# Minibinder design against a CsbD-like domain-containing protein from *Lapidilactobacillus dextrinicus*

Target sequence: MMTSDKRKAATEDKFVGQVKEAEGKANGDTTQELQGKAKILKGKAKEKLADVEDAVEEVADKIVETFDHPEQ

Starting binder: SYLSKSTRKTLKKIFRRIYYRLRDDLHDIANEILSIGLYSKDKVRAVVAQGVSDIEDVLDDTSLTARQTADGIVIEARKALNDLMDIIDA

This is the structural model for those sequences.
Amino acid sequence: MMTSDKRKAATEDKFVGQVKEAEGKANGDTTQELQGKAKILKGKAKEKLADVEDAVEEVADKIVETFDHPEQ
Amino acid sequence: SYLSKSTRKTLKKIFRRIYYRLRDDLHDIANEILSIGLYSKDKVRAVVAQGVSDIEDVLDDTSLTARQTADGIVIEARKALNDLMDIIDA
């Protein structure tokens, strides 16, 4: 799965969580509200993992650029 | 050669920058989890402390190539973040 797909999944989790939280608040349903907050945080965790993977891959690409040239 | 040694020093600094940001973000996520009020402070903080320590050990391991260091950072970050998500789901 590409990191762009992981970021899309993270964004979707945050959006679904926001809706669930708001519905819980509107209905006086504390369980649903807290489940919504938890879903938002799972989305944030997924996003952070994608950020780390992107940062590391950028460094890996720089390593390939630096060491892929034949020595003369 | 000088280029190889200088390149290794530069890559080490880049990996440490990634680590500092990741450490701070792990603490931020942990604090948000705790603000919900449903989760054990001891469990959440233990996951972060373990994750920070494991990533730091990867950075400090001089036997690893740059690629192995990169892979280790991702492996340990994934473990820490998955463990936090597992606490949420418990």

All structures and binding effects described here were computed, not measured.

## Round 1: Leu81 to Phe

Changing Leu81 to Phe in the binder's third helix raised predicted affinity. Like the leucine, the ring lay against target Ala45, Lys48 and Leu49, and probably covered their nonpolar surfaces more fully. Binder Leu3 also reached target Phe67. This design became the parent.

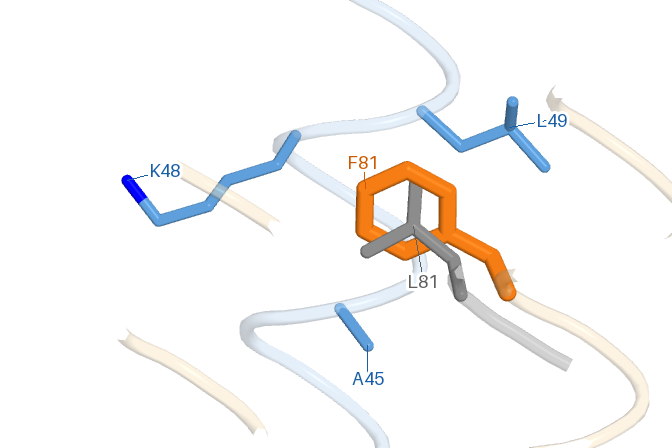
Leu81 to Phe beside target Ala45, Lys48 and Leu49, with the old side chain gray, the new one orange and target residues blue. In every panel, a dashed line is a polar contact in that particular model; the text counts only contacts that most of the models share.

## Round 2: Ile18 to Leu

Ile18 to Leu, in the first helix, left predicted affinity about the same. Isoleucine had touched target Ala55 and Val56, while leucine kept only Val56, suggesting that the Ala55 contact mattered little. The parent was retained.

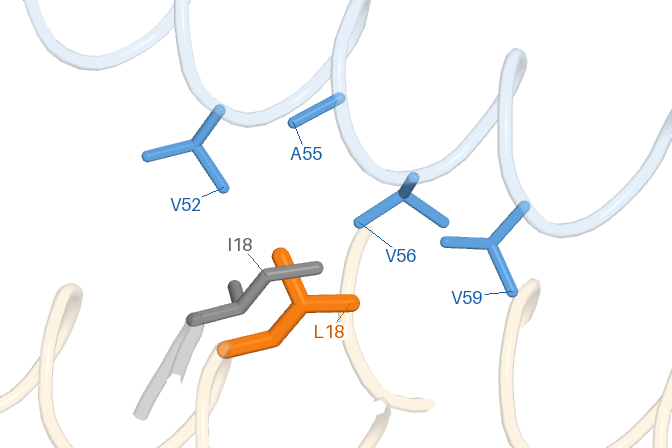
Ile18 to Leu near target Ala55 and Val56.

## Round 3: Glu32 to Val, Ala66 to Leu

Together, Glu32 to Val in the first helix and Ala66 to Leu in the third were computed to be neutral. Val32 still touched target Leu41 but could not form the glutamate's salt bridge to Lys44. Leu66 stayed against target Ile63 and added a backbone hydrogen bond to Asp68. Gains and losses may have cancelled, or each may have been minor. Neither edit was kept.

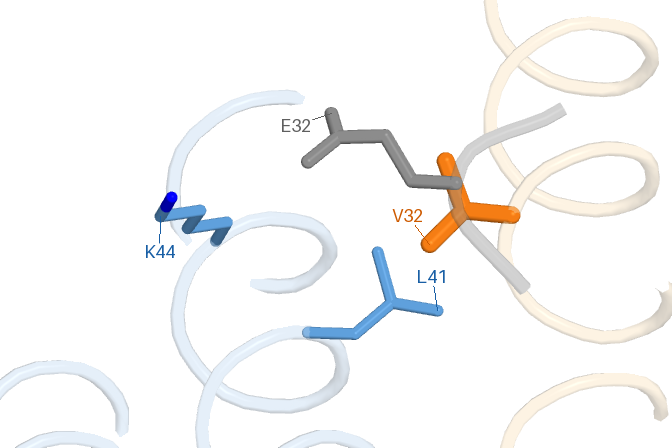
Glu32 to Val beside target Leu41 and Lys44.

## Round 4: Ala70 to Tyr, Ile73 to Phe

Ala70 to Tyr and Ile73 to Phe, both in the third helix, made no real difference to predicted affinity. The original residues had only grazed target Val56. Both rings rested on it, and Tyr70 also reached Ala60. However, binder Asp25 lost its salt bridge to target Lys48, which may have offset the added packing. The parent stood.

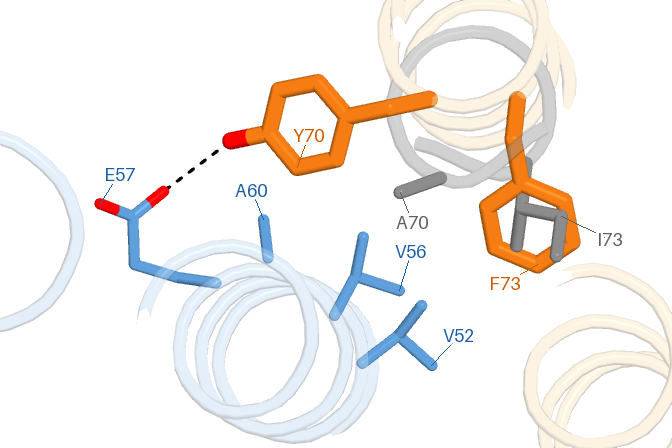
Ala70 to Tyr and Ile73 to Phe near target Val56 and Ala60.

## Round 5: Asp25 to Glu, Tyr39 to Asp

With Asp25 to Glu in the first helix and Tyr39 to Asp in a loop, the design was expected to be a weaker binder. The longer Glu25 still touched target Lys48 but no longer formed the salt bridge. Asp39 gave up the tyrosine's contact with target Ala38, a nonpolar residue with little to offer a carboxylate. Either loss could have been responsible, and both edits were dropped.

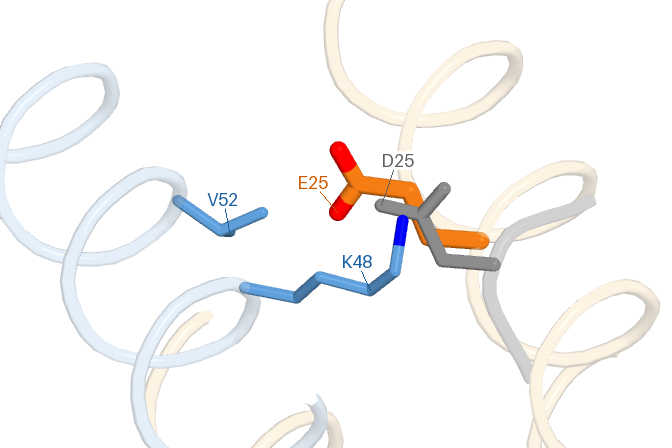
Asp25 to Glu near target Lys48 and Val52.

## Round 6: Ser1 to Asn, Ile33 to Glu

The loop edits Ser1 to Asn and Ile33 to Glu were computed to be favorable as a pair. Serine had held no lasting contact, whereas Asn1 touched target Gln72 and made a backbone hydrogen bond to it. Glu33 largely withdrew from target Leu41, where isoleucine had packed.

The binder also shifted, bringing its Phe15, Leu22 and Leu26 against target Val56, Leu49 and Ala45, respectively. This new nonpolar packing may explain the gain, though neither edit can be credited alone. Both entered the parent.

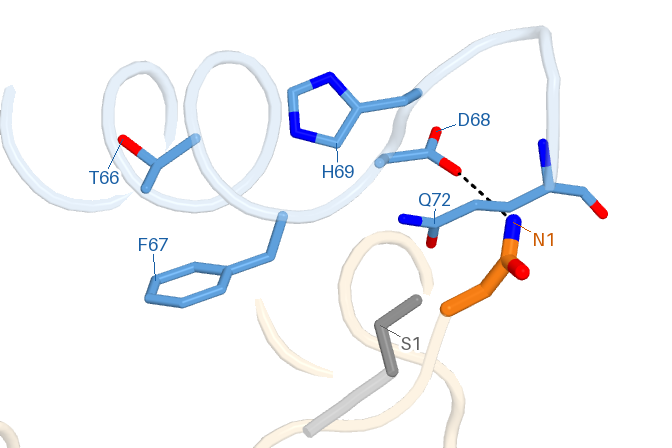
Ser1 to Asn near target Phe67, Asp68 and Gln72.

## Round 7: Leu26 to Tyr

Predicted affinity was essentially unchanged by Leu26 to Tyr in the first helix. Tyrosine kept the contact with target Ala45, hydrogen-bonded to its backbone and reached Lys48. Meanwhile, binder Leu22 and Ile88 lost contact with target Leu49, so the ring may have gained its contacts at their expense. It was not kept.

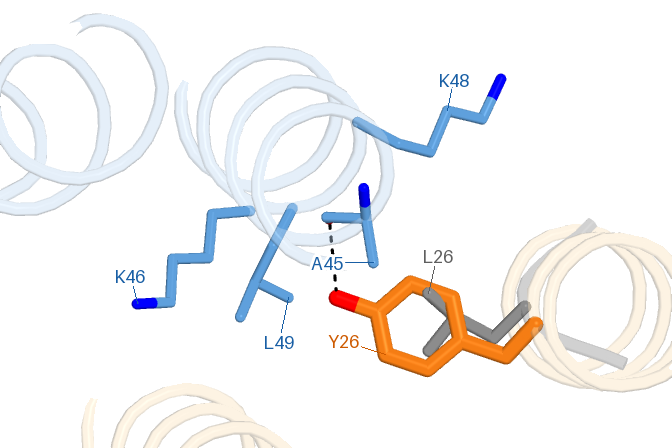
Leu26 to Tyr beside target Ala45 and Lys48.

## Round 8: Phe15 to Trp

Phe15 to Trp, in the first helix, lowered predicted affinity. Both rings lay on target Val56 and Val59, so the extra bulk found no new partner. The binder's third helix lost contacts with target Val56, Glu57 and Asp68, hinting that the indole disturbed the fit nearby. Phe15 stayed.

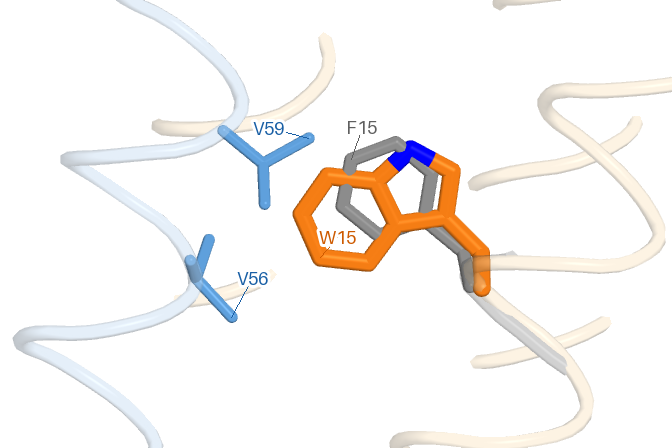
Phe15 to Trp against target Val56 and Val59.

## Round 9: Ile36 to Val, Phe81 to Leu

Combining Ile36 to Val in a loop with Phe81 to Leu gave what was expected to be a stronger binder. Residue 36 kept target Ala38 and traded Lys37 for the more hydrophobic Leu34. In the parent's shifted pose, Phe81 had lain on target Val52, Glu53 and Val56. Leucine exchanged Val56 for Leu49, and binder Ile18 gained Val52.

This reversed round 1, but in different surroundings, so the preferred size at 81 may depend on the pose. The valine could equally have supplied the gain. Both edits were carried forward.

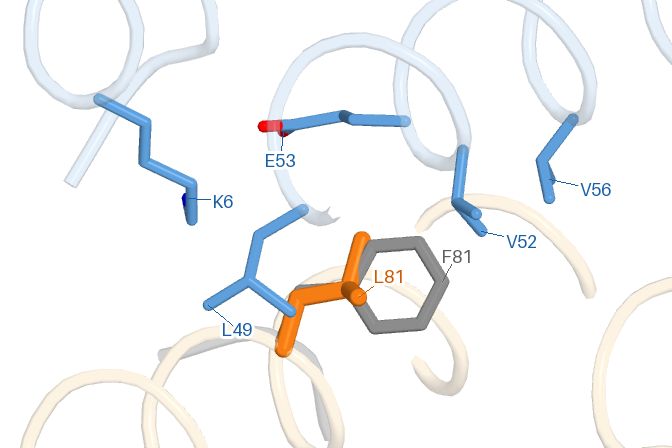
Phe81 to Leu near target Leu49, Val52, Glu53 and Val56.

## Round 10: Leu3 to Ala, Val36 to Trp

After the loop edits Leu3 to Ala and Val36 to Trp, predicted affinity was far lower. Alanine lost the leucine's contact with target Phe67. Trp36 added target Lys37 and Leu41 to Leu34 and Ala38, but the binder moved, and its first helix lost contacts with target Ala45, Leu49 and Val52. Either the missing leucine or the bulky ring could have unsettled the pose. The pair was discarded.

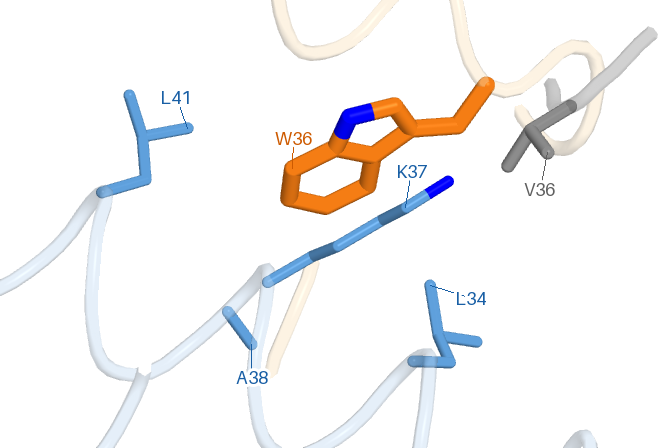
Val36 to Trp near target Leu34, Lys37, Ala38 and Leu41, with the old binder laid onto the new pose.

## Round 11: Ala77 to Leu

Ala77 to Leu, in the third helix, was computed to have little effect. Leucine kept target Val56 and also reached Glu53, while neighboring binder Leu81 lost target Val52. Packing seemed to be redistributed rather than improved, and the parent kept alanine.

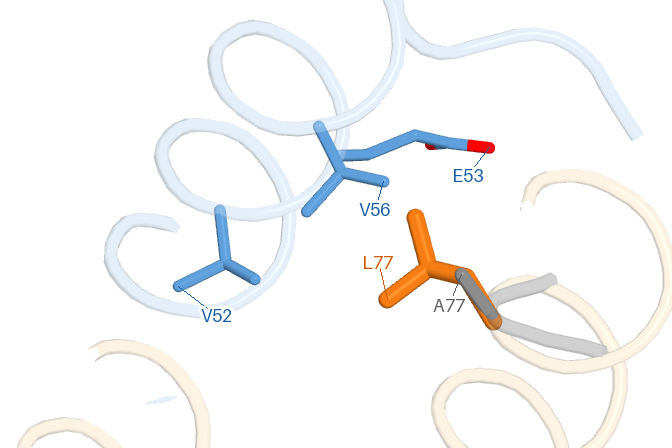
Ala77 to Leu beside target Glu53 and Val56.

## Round 12: Leu22 to Tyr, Asn82 to Met

Leu22 to Tyr in the first helix, with Asn82 to Met in the third, was computed to be strongly unfavorable. Tyr22 preserved the contacts with target Lys48, Leu49 and Val52 and added a hydrogen bond to the Ala45 backbone. Met82 lost the asparagine's hydrogen bond to target Lys6, and binder Glu32 lost its salt bridge. The missing Lys6 bond or crowding by tyrosine may have contributed, but the contacts did not clearly explain so large a drop. Neither edit was adopted.

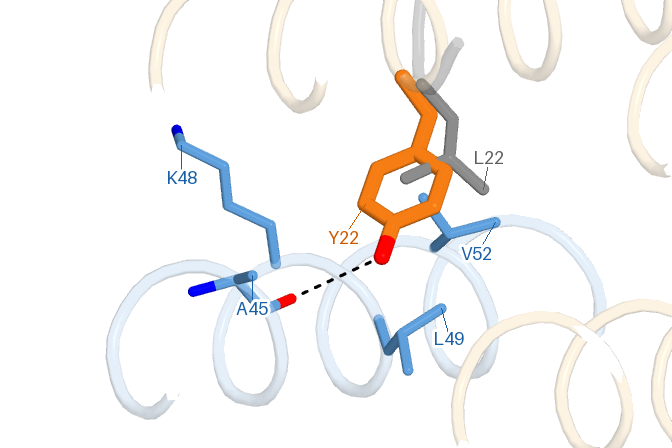
Leu22 to Tyr near target Ala45, Lys48, Leu49 and Val52.

## Round 13: Glu32 to Leu

Glu32 to Leu produced a design expected to bind about as well as the parent. Leucine maintained the contact with target Leu41 and gave up the salt bridge to Lys44. As round 3 had hinted, that charge pair appeared dispensable when a nonpolar side chain covered Leu41. Glu32 remained.

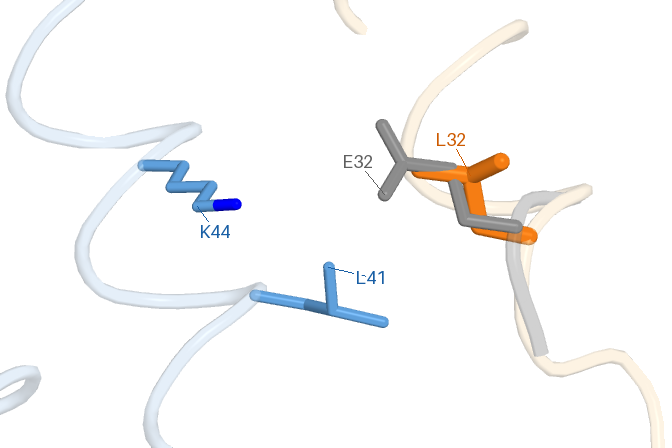
Glu32 to Leu beside target Leu41 and Lys44.

## Round 14: Phe15 to Leu

Predicted affinity held steady with Phe15 to Leu. The smaller side chain retained target Val56 but no longer reached Val59. Taken with round 8, this suggested that the site tolerated less bulk more readily than more. The parent was unchanged.

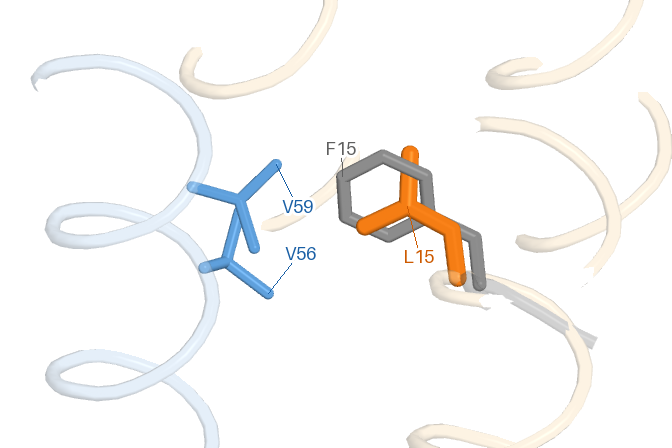
Phe15 to Leu near target Val56 and Val59.

## Round 15: Leu81 to Arg

Leu81 to Arg yielded what was expected to be a much weaker binder. Arginine formed a salt bridge with target Glu53 but abandoned Leu49 and Val52 and placed its positive charge close to Lys6. Binder Asn82 also lost its hydrogen bond to that lysine. The new bridge apparently could not make up for repulsion and lost hydrophobic packing. Leucine was retained.

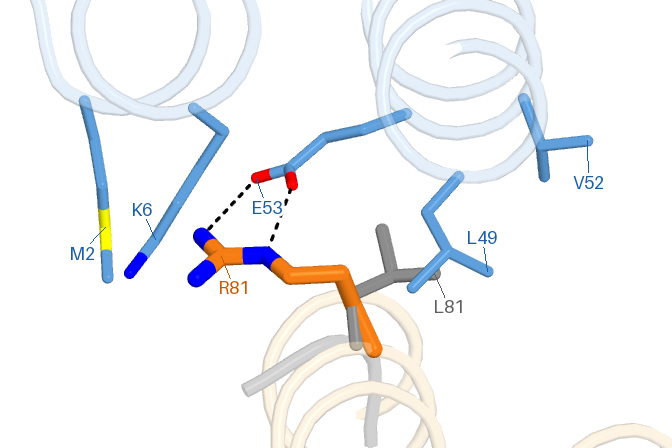
Leu81 to Arg near target Lys6, Leu49, Val52 and Glu53.

## Round 16: Thr7 to Tyr, Ile88 to Glu

Pairing Thr7 to Tyr in the first helix with Ile88 to Glu in the third sharply lowered predicted affinity. Tyr7 kept target Phe67 and added Thr66, though binder Leu3 lost Phe67. Ile88 had nestled against target Lys42, Ala45, Lys46 and Leu49, with a backbone hydrogen bond to Lys42. Glutamate only brushed Ala38 and Lys42, and the pose shifted. Losing the isoleucine's packing was a plausible cause, although the tyrosine was not tested alone. Both edits were dropped.

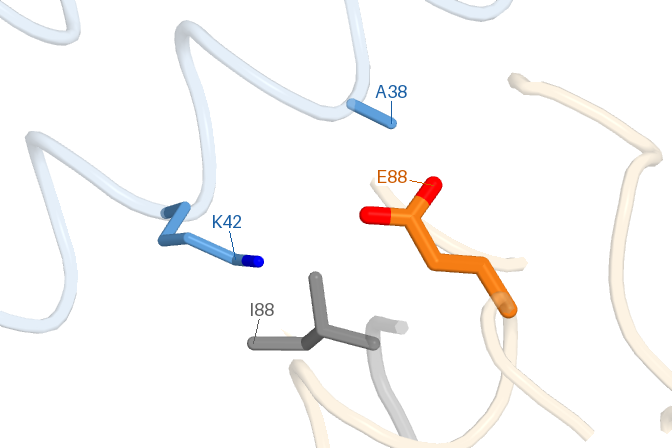
Ile88 to Glu near target Ala38 and Lys42, with the old binder laid onto the new pose.

## The best design

The round 9 design was the best overall. It differed from the start by Ser1 to Asn, Ile33 to Glu and Ile36 to Val, with position 81 back at leucine. It was expected to be a far stronger binder than the starting design, and its interface was modelled with confidence.

Final binder: NYLSKSTRKTLKKIFRRIYYRLRDDLHDIANEELSVGLYSKDKVRAVVAQGVSDIEDVLDDTSLTARQTADGIVIEARKALNDLMDIIDA

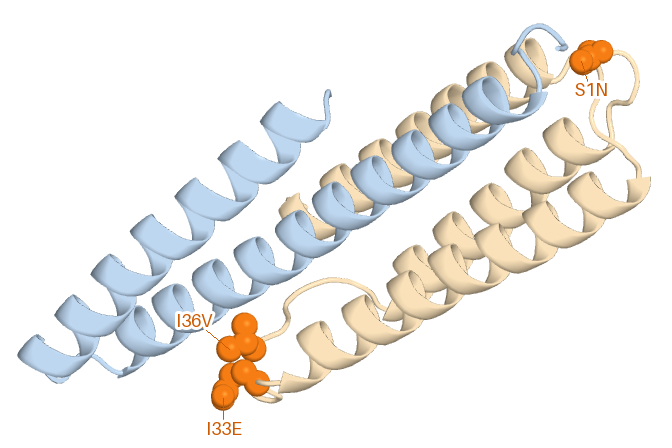
The final complex, with the target pale blue, the binder pale orange and side chains that differ from the start as orange spheres.

## What this target wants from a binder

The predictions favored medium-sized hydrophobic side chains along the target's helical face from Leu34 to Ile63. Binder Leu22, Leu26, Leu81, Leu84, Met85 and Ile88 covered the region around target Ala45, Leu49 and Val52. Position 81 accepted Leu or Phe, perhaps depending on pose, and Phe or Leu at 15 suited target Val56. At the ends, binder Leu3 met target Phe67, and Val36 met Leu34 and Ala38.

Polar partners flanked this packing: binder Asp25 with target Lys48, Arg78 with Glu53 and Glu57, and Asn82 with Lys6. None was edited alone, so their individual value remained uncertain. Binder Glu32 appeared replaceable by a nonpolar residue.

The predictions most directly disfavored Arg at 81 and Trp at 15. Ala3 with Trp36, Tyr22 with Met82, Tyr7 with Glu88, and Glu25 with Asp39 were disfavored as pairs. Overall, they favored preserving the nonpolar fit over adding bulk or an extra polar bond at its expense.